Engineer: The target is ferredoxin from Streptomyces, possibly just one domain of it: MTNGTVAAPTPAAPAALPGLTAAVREVLRLPTRDTVTDSQARGADCVWCGRGALNAETAVDLGEQHDETGTGWFPRACLKCAADRAHKGLFAHTPACEQCVDEAVLCPVGRALYRLVREGRRA

The starting nanobody, numbered sequentially along its chain, is: EVQLQASGGGLVQPGGSLRLSCAASGIILNNNMVSWYRQAPGKQREVVATILRNVPLEYQDSVEGRFTISRDMAKNTVYLQMNSLKPEDTAVYFCNALDPSKGSQEYWGQGTQVTVSS

Co-folded model of the target and the binder:
């Protein structure tokens, strides 16, 4: 019996982070397909700053998007860019969000944005 | 010039209370995400509580229910009210402001020592 068992593939994103919802992605304001390079569109480079060498442990998967012709593209971002956009989004979202104001707690969108800010500060 | 000034630390018995203050000049704290961090001897600095505008965003599990972060906009000051203090709360406490308008620029205050001992 060999002890060289191949480990299962590592998940593409941290298992502890929930997937980004469409509402969260809207607050982050993704670029349009025609404003990014092919490398950004396939997720190899950060969709905002163009940083390459994104790794599976720290890259933020922004989910499949579709251009005006229906063609899919797969933006990802580095933690720093995602955190910076999430930080700005929190300041824009909280005063406009009735749930956040009335309950003095973050709504689900606000909580997801805050997690991105926290993760970027660790990187 | 931006300055954050943390104060209010001291020596207190277990079960006691302290209120830390983080006062700022050169920035408006309401336009920043403000956090209290602490660092115990031999340990990494860790977040204790975070506030954005009037909304507390997070408390560390070990302090939830005992600590309250709040702000006084008129005094440009953020507070950390610490109740039911335990020896494990002994640390240097720092305030931090994160400014979203400048690429999430950070500002750190000098620390204030909190010691909980009988």
């Amino acid at each position: 019996m060999t002890n060289g068992t191949v480990a299962a593939p590592t998940p593409a994103a941290p298992a502890a982070l929930p997937g980004l919802t469409a509402a969260v992605r809207e607050v982050l304001r993704l670029p349009t397909r025609d404003t990014v390079t092919d490398s950004q569109a396939r997720g190899a480079d950060c969709v905002w700053c163009g940083r390459g060498a994104l790794n599976a442990e720290t890259a933020v998967d922004l989910g499949e998007q579709h251009d005006e012709t229906g063609t899919g593209w797969f933006p990802r971002a580095c933690l720093k860019c995602a955190a910076d956009r999430a930080h700005k989004g929190l300041f824009a979202h909280t005063p406009a969000c009735e749930q956040c104001v009335d309950e003095a707690v973050l709504c689900p969108v606000g909580r997801a944005l805050y997690r991105l800010v926290r993760e970027g500060r660790r990187a | 010039e931006v300055q954050l000034q943390a104060s209010g630390g001291g020596l207190v018995q277990p079960g006691g209370s302290l209120r830390l203050s983080c006062a700022a000049s050169g920035i408006i704290l309401n336009n920043n995400m403000v956090s209290w961090y602490r660092q115990a001897p031999g340990k990494q600095r860790e977040v204790v509580a975070t506030i954005l505008r009037n909304v507390p965003l997070e408390y560390q599990d070990s302090v939830e229910g005992r600590f309250t972060i709040s702000r006084d906009m008129a005094k440009n000051t953020v507070y950390l009210q610490m109740n039911s203090l335990k020896p494990e709360d002994t640390a240097v406490y720092f305030c931090n402001a994160l400014d979203p308008s400048k690429g999430s620029q950070e500002y750190w205050g000098q620390g204030t020592q909190v010691t909980v001992s009988s």

Analyst: All structures and binding outcomes here are computed predictions, not laboratory measurements.

Engineer: What does Pro56Val/Pro100Ser do to the binder?

Analyst: Predicted binding is improved, and this variant becomes the template. In CDR2, Pro56 only grazed target Ala104, while valine also brushes Val105 and Leu106. In CDR3, Pro100 lay against target His87, Lys88 and Phe91, but serine keeps only His87. Binder Leu52 also loses target Thr94. These contacts don't explain the gain, though removing prolines may let the loops settle differently.

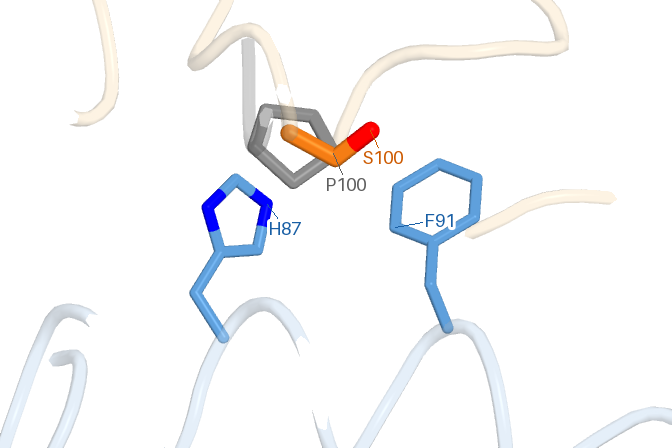
Pro100Ser near target His87 and Phe91, with the old binder laid onto the new pose, the old side chain gray, the new one orange and target residues blue. Dashes in these pictures mark polar contacts in a single prediction; the text follows the consensus of the predictions, so the two can differ.

Engineer: And Arg53Pro/Leu57Lys/Ser100Tyr on that template?

Analyst: It ranks far worse, with no reliable pose to inspect. In CDR2, Arg53 rested on target Phe91, and Leu57 on Leu106 and Tyr114. Proline restricts the backbone, lysine brings charge to a hydrophobic contact, and tyrosine adds bulk beside target His87. Any of these could be responsible.

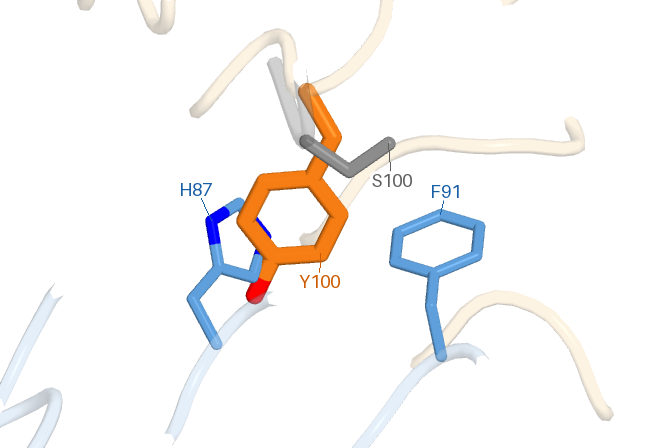
Ser100Tyr laid onto the template's pose, with target His87 and Phe91.

Engineer: What about Val56Gln/Ser101Lys?

Analyst: It ranks lower, so the template stays. Binder Val56 only skimmed target Ala104, Val105 and Leu106, and Ser101 in CDR3 had no consistent partner. Longer polar side chains may fit poorly here, but the variant's placement is uncertain and the old contacts explain little.

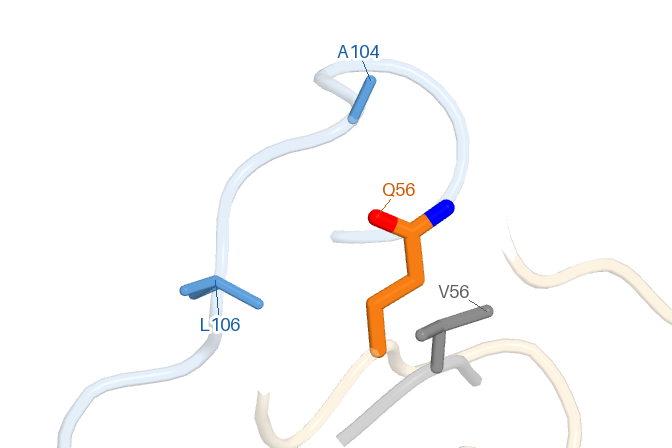
Val56Gln beside target Ala104 and Leu106.

Engineer: How does Asn30Pro/Glu58Asp/Asn96Tyr fare?

Analyst: Predicted binding is sharply reduced, and no dependable pose emerges. Glu58 in CDR2 packed against and hydrogen-bonded to target Tyr114 while forming a salt bridge with Arg118. Aspartate keeps the charge but may lack the reach. Tyrosine could disrupt the hydrogen bond from CDR3's Asn96 to target Arg121, and proline could distort CDR1, where Asn30 merely grazed target Phe91.

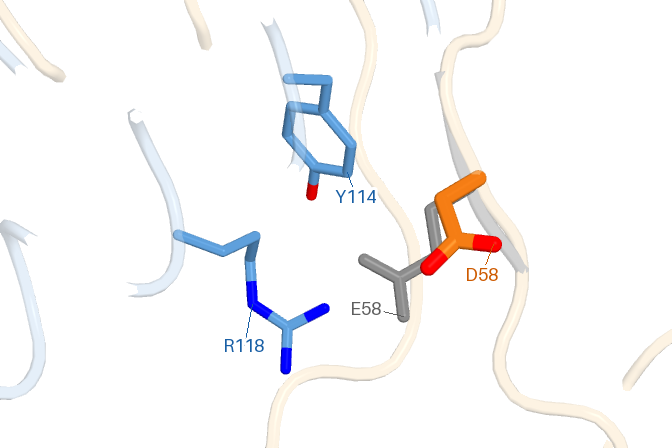
Glu58Asp placed on the template's pose, with target Tyr114 and Arg118.

Engineer: What happens with Asn30Ser/Leu98Gln?

Analyst: It ranks worse. Serine loses the faint contact with target Phe91. Leu98 in CDR3 packed against target His87 and Arg121, whereas glutamine only hydrogen-bonds to Arg121. The binder shifts, gaining contacts with target Thr94 and Gly110 but losing others, including its Glu58 hydrogen bond to target Tyr114. The new polar contacts may not repay the lost packing.

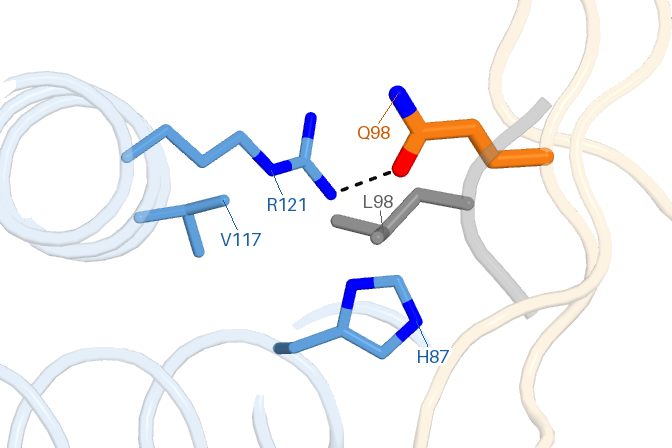
Leu98Gln among target His87, Val117 and Arg121.

Engineer: And Leu57Ile/Leu98Ile?

Analyst: The variant ranks much lower and has no trustworthy pose. Isoleucine is as hydrophobic as leucine but branches closer to the backbone. That suggests shape matters at one or both sites: binder position 57 against target Leu106 and Tyr114, or 98 against His87 and Arg121.

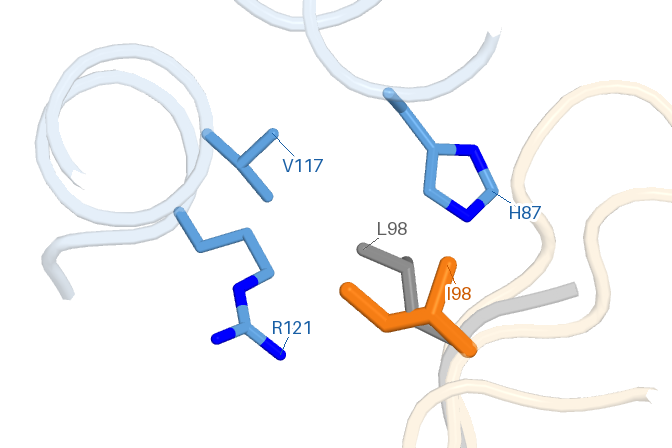
Leu98Ile with target His87, Val117 and Arg121.

Engineer: What does Met33Ile/Asp99Asn give?

Analyst: It is predicted to stabilize the complex and becomes the template. In CDR1, Met33 lay against target Tyr114, Val117 and Arg121, while isoleucine sits against Phe91 and Tyr114. In CDR3, Asp99 hardly met target His87, but Asn99 makes a backbone hydrogen bond to it.

The pose moves too. Binder Ser35 replaces Glu58 in hydrogen-bonding to target Tyr114, binder Leu52 and Arg53 reach target Thr94, and framework Tyr37 loses its bond to target Arg121. A compact hydrophobic side chain may suit the two aromatic rings, but either change could drive the gain.

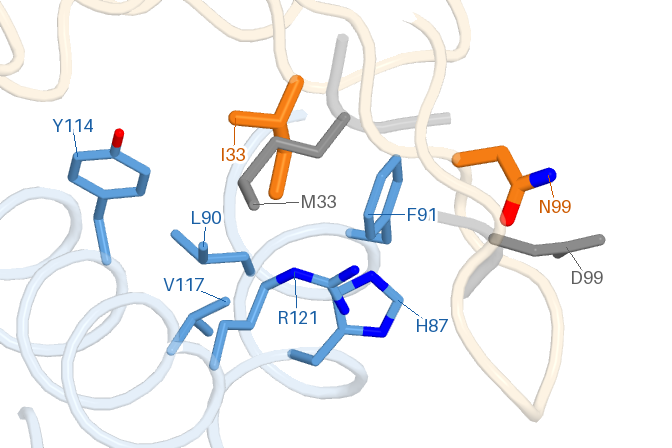
Met33Ile/Asp99Asn with target His87, Phe91, Tyr114, Val117 and Arg121.

Engineer: From there, what about Leu57Pro/Leu98Phe?

Analyst: Predicted binding is greatly reduced, leaving no credible pose. In this template, Leu57 covers target Leu90, Gly110 and Tyr114, and Leu98 leans on Arg121. Proline may bend the backbone and give up that coverage, while a rigid phenyl ring may not fit leucine's space.

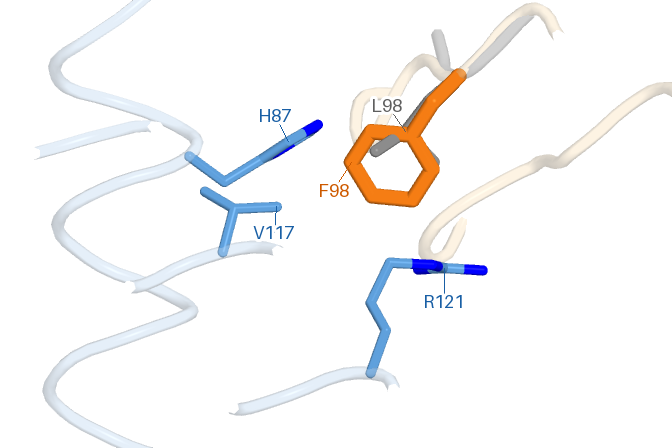
Leu98Phe overlaid on the template's pose, near target His87, Val117 and Arg121.

Engineer: And Leu52Val/Asn54Ser/Tyr59Val, all in CDR2?

Analyst: That ranks lower. Val52 keeps leucine's contacts with target Leu90 and Phe91 but misses Thr94. The other two lose light contacts around target Glu103. Binder Arg53 also loses hydrogen bonds to target Thr94 and the Phe91 backbone. Smaller side chains may loosen this loop, despite binder Ile33 gaining target His87 and Val117.

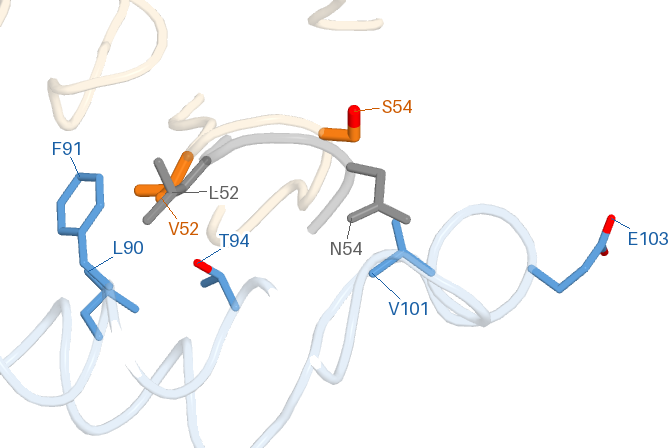
Leu52Val/Asn54Ser with target Leu90, Phe91, Thr94, Val101 and Glu103.

Engineer: How about Leu52Ile/Asn99Ile?

Analyst: It ranks far worse. Ile52 holds target Leu90 and Phe91 but not Thr94, and Ile99 only grazes target His87, without the backbone hydrogen bond. The binder moves: its Ile33 and Ser35 lose target Tyr114, and its Val47 loses Arg118. Binder Tyr37 and Glu58 regain links to target Arg121 and Arg118, respectively. These trades don't clearly account for so large a drop.

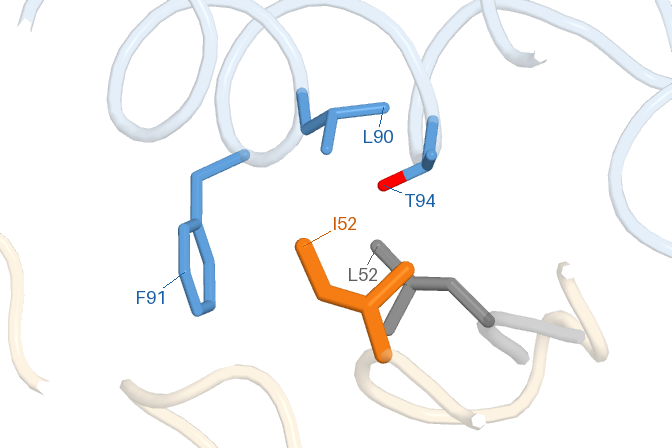
Leu52Ile beside target Leu90, Phe91 and Thr94.

Engineer: What is predicted for Thr50Leu/Ser100Ile?

Analyst: It is predicted to destabilize the complex markedly, and the pose is unresolved. Thr50 in CDR2 both packed against and hydrogen-bonded to target Tyr114, and leucine has no hydroxyl for that bond. Isoleucine might also crowd target Phe91, where binder Ser100 rested.

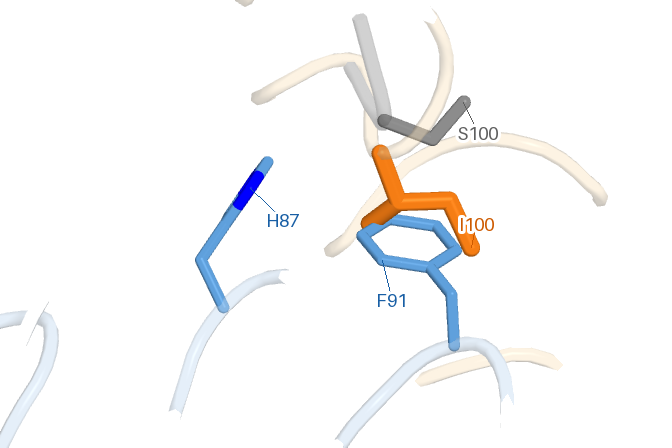
Ser100Ile set on the template's pose, with target His87 and Phe91.

Engineer: And Leu52Ile/Arg53Phe/Val55Ile?

Analyst: This ranks higher and is the new template. Ile52 again contacts target Leu90 and Phe91. Arg53's hydrogen bonds to target Thr94 and the Phe91 backbone give way to phenylalanine packing on Phe91 and Pro95. In the same loop, Val55 touched target Thr94, Cys100 and Cys107, while Ile55 meets Thr94 and Val101.

As the binder repositions, its Ile33 trades target Tyr114 for His87, and its Glu58 takes the Tyr114 hydrogen bond back from Ser35. A more hydrophobic CDR2 plausibly suits this largely nonpolar patch. Leu52Ile has now appeared in both a loss and a gain, so its companions matter.

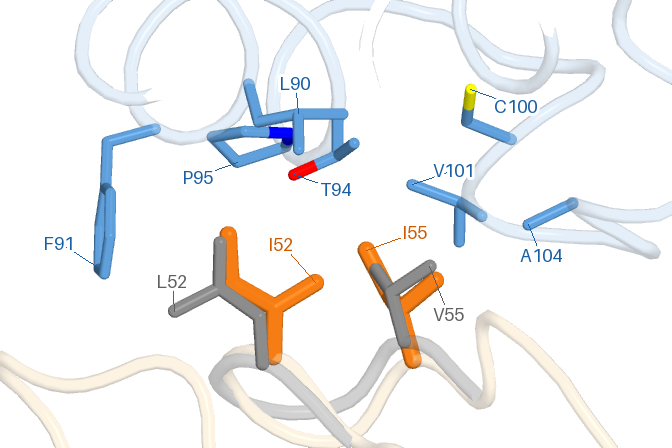
Val55Ile and Leu52Ile, with the old binder laid onto the new pose, near target Leu90, Phe91, Thr94 and Val101.

Engineer: What does Asn32His/Asn99Ile/Glu106Asp do?

Analyst: Predicted binding is improved, and all three changes carry forward. Their own contacts hardly differ: position 32 in CDR1 still brushes target Phe91, 99 brushes His87, and 106 in CDR3 keeps its salt bridge with Arg121. The difference lies nearby. Binder Ser101 now packs against target Ala83 and hydrogen-bonds to His87, including through the backbone, while binder Leu98 and Ser100 lose backbone hydrogen bonds.

The gain may come from a reseated CDR3. Asn99 also had no His87 hydrogen bond to lose in this template, which may be why isoleucine is tolerated now.

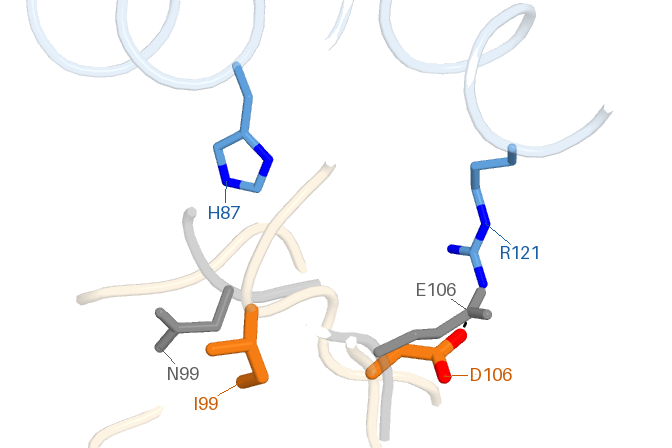
Glu106Asp and Asn99Ile with target His87 and Arg121.

Engineer: What about Ile33Met/Ser101Arg?

Analyst: It ranks worse. Methionine trades target His87 and Phe91 for Tyr114. Arginine abandons serine's contacts with target Ala83 and His87 and merely skims Lys88, a like charge. Binder Ser104 gains hydrogen bonds to target Asp84 and His87, apparently too little to compensate.

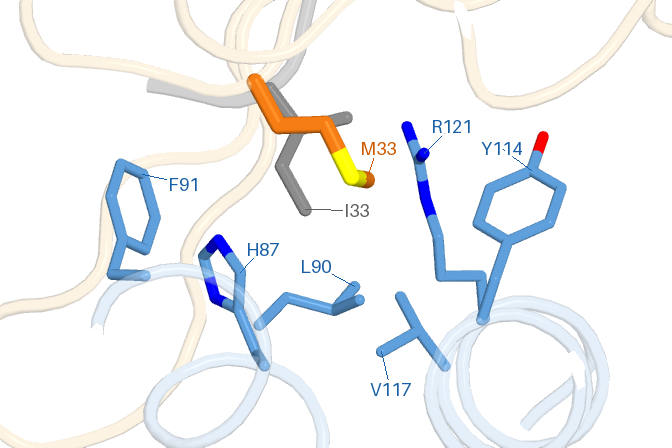
Ile33Met with target His87, Phe91 and Tyr114.

Engineer: And Thr50Ile/Ile55Ala/Asp106Phe?

Analyst: Predicted binding is strongly reduced, with no settled pose. Isoleucine lacks the hydroxyl that bonded to target Tyr114, alanine offers little surface to Thr94 and Val101, and phenylalanine cannot form the salt bridge with Arg121. Each could contribute.

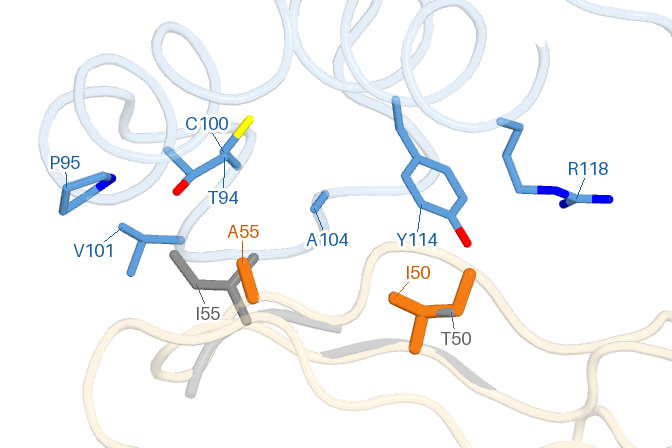
Ile55Ala and Thr50Ile laid onto the template's pose, with target Thr94, Val101 and Tyr114.

Engineer: How does Glu58Tyr/Leu98Tyr compare with the template?

Analyst: It ranks far lower, and its placement is unreliable. Tyrosine at 58 removes the charge that paired with target Arg118 and may upset the hydrogen bond to Tyr114. At 98, the ring may be too bulky for leucine's place against target His87 and Arg121.

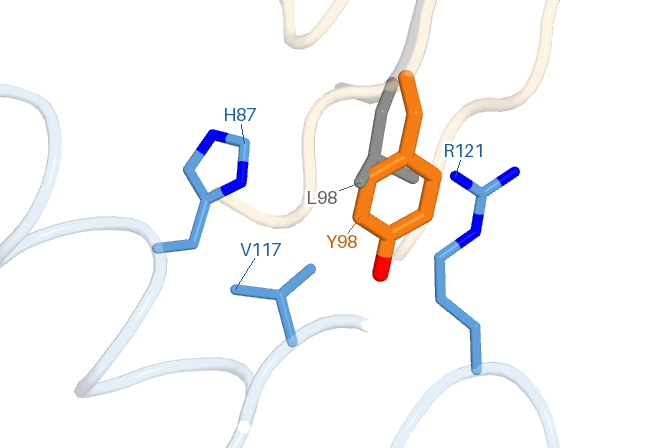
Leu98Tyr near target His87, Val117 and Arg121.

Engineer: What happens with Ile55Leu/Leu57Gln/Ser101Gly?

Analyst: The changes are predicted to destabilize the complex severely, and no clear pose remains. Leucine alters the shape facing target Thr94 and Val101, glutamine puts a polar group against Leu90 and Tyr114, and glycine removes the hydroxyl that engaged His87. Their effects can't be separated.

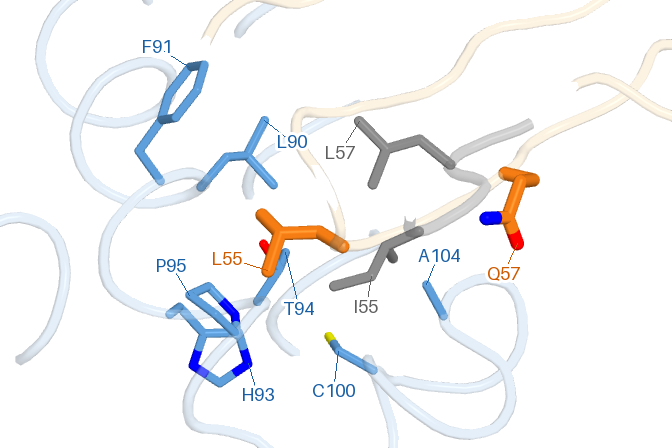
Ile55Leu/Leu57Gln on the template's pose, with target Leu90, Thr94 and Cys100.

Engineer: And Ile52Trp/Phe53Ser/Glu58Tyr?

Analyst: It ranks much worse, without a convincing pose. Tryptophan may overfill the space by target Leu90 and Phe91, serine removes the ring that lay on Phe91 and Pro95, and tyrosine again forfeits the charge facing Arg118.

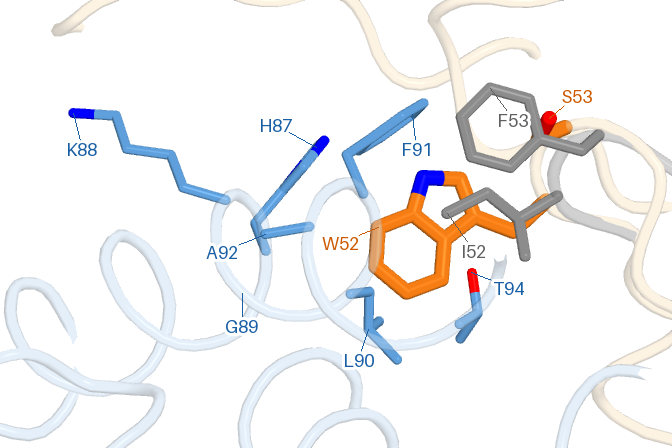
Ile52Trp/Phe53Ser superposed on the template's pose, with target Leu90, Phe91 and Thr94.

Engineer: Which design comes out best overall?

Analyst: The template formed by adding Asn32His/Asn99Ile/Glu106Asp. It ranks far better than the start and has a confidently predicted interface. Altogether it carries Asn32His/Met33Ile/Leu52Ile/Arg53Phe/Val55Ile/Pro56Val/Asp99Ile/Pro100Ser/Glu106Asp.

Its sequence is: EVQLQASGGGLVQPGGSLRLSCAASGIILNNHIVSWYRQAPGKQREVVATIIFNIVLEYQDSVEGRFTISRDMAKNTVYLQMNSLKPEDTAVYFCNALISSKGSQDYWGQGTQVTVSS

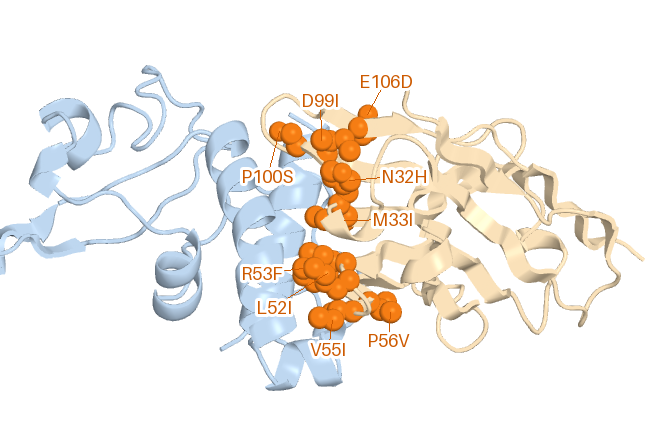
The whole final complex, with the target pale blue, the binder pale orange and side chains that differ from the start as orange spheres.

Engineer: What does this target want from a binder?

Analyst: The predictions favor well-fitted hydrophobic side chains on its largely helical face. Binder Ile33, Ile52, Phe53, Ile55 and Leu57 together cover target His87, Leu90, Phe91, Thr94, Pro95, Val101 and Tyr114, while binder Leu98 lies against target His87 and Arg121.

Around that packing, they favor specific polar partners. Binder Thr50 and Glu58 hydrogen-bond to target Tyr114, and Glu58 also pairs with target Arg118. Target Arg121 takes a hydrogen bond from binder Asn96 and a salt bridge from position 106, where either acid serves. A small serine at binder 101 engages target His87, with binder Lys102 and Ser104 reaching target Asp84 and Lys80.

They disfavor replacing binder Leu57 or Leu98, even with isoleucine, removing the hydroxyl at 50, shortening or neutralizing Glu58, and putting bulky side chains at 100 or long basic ones at 101. Every variant combined several changes, so these preferences are inferences, and the same change can fare differently with different neighbors.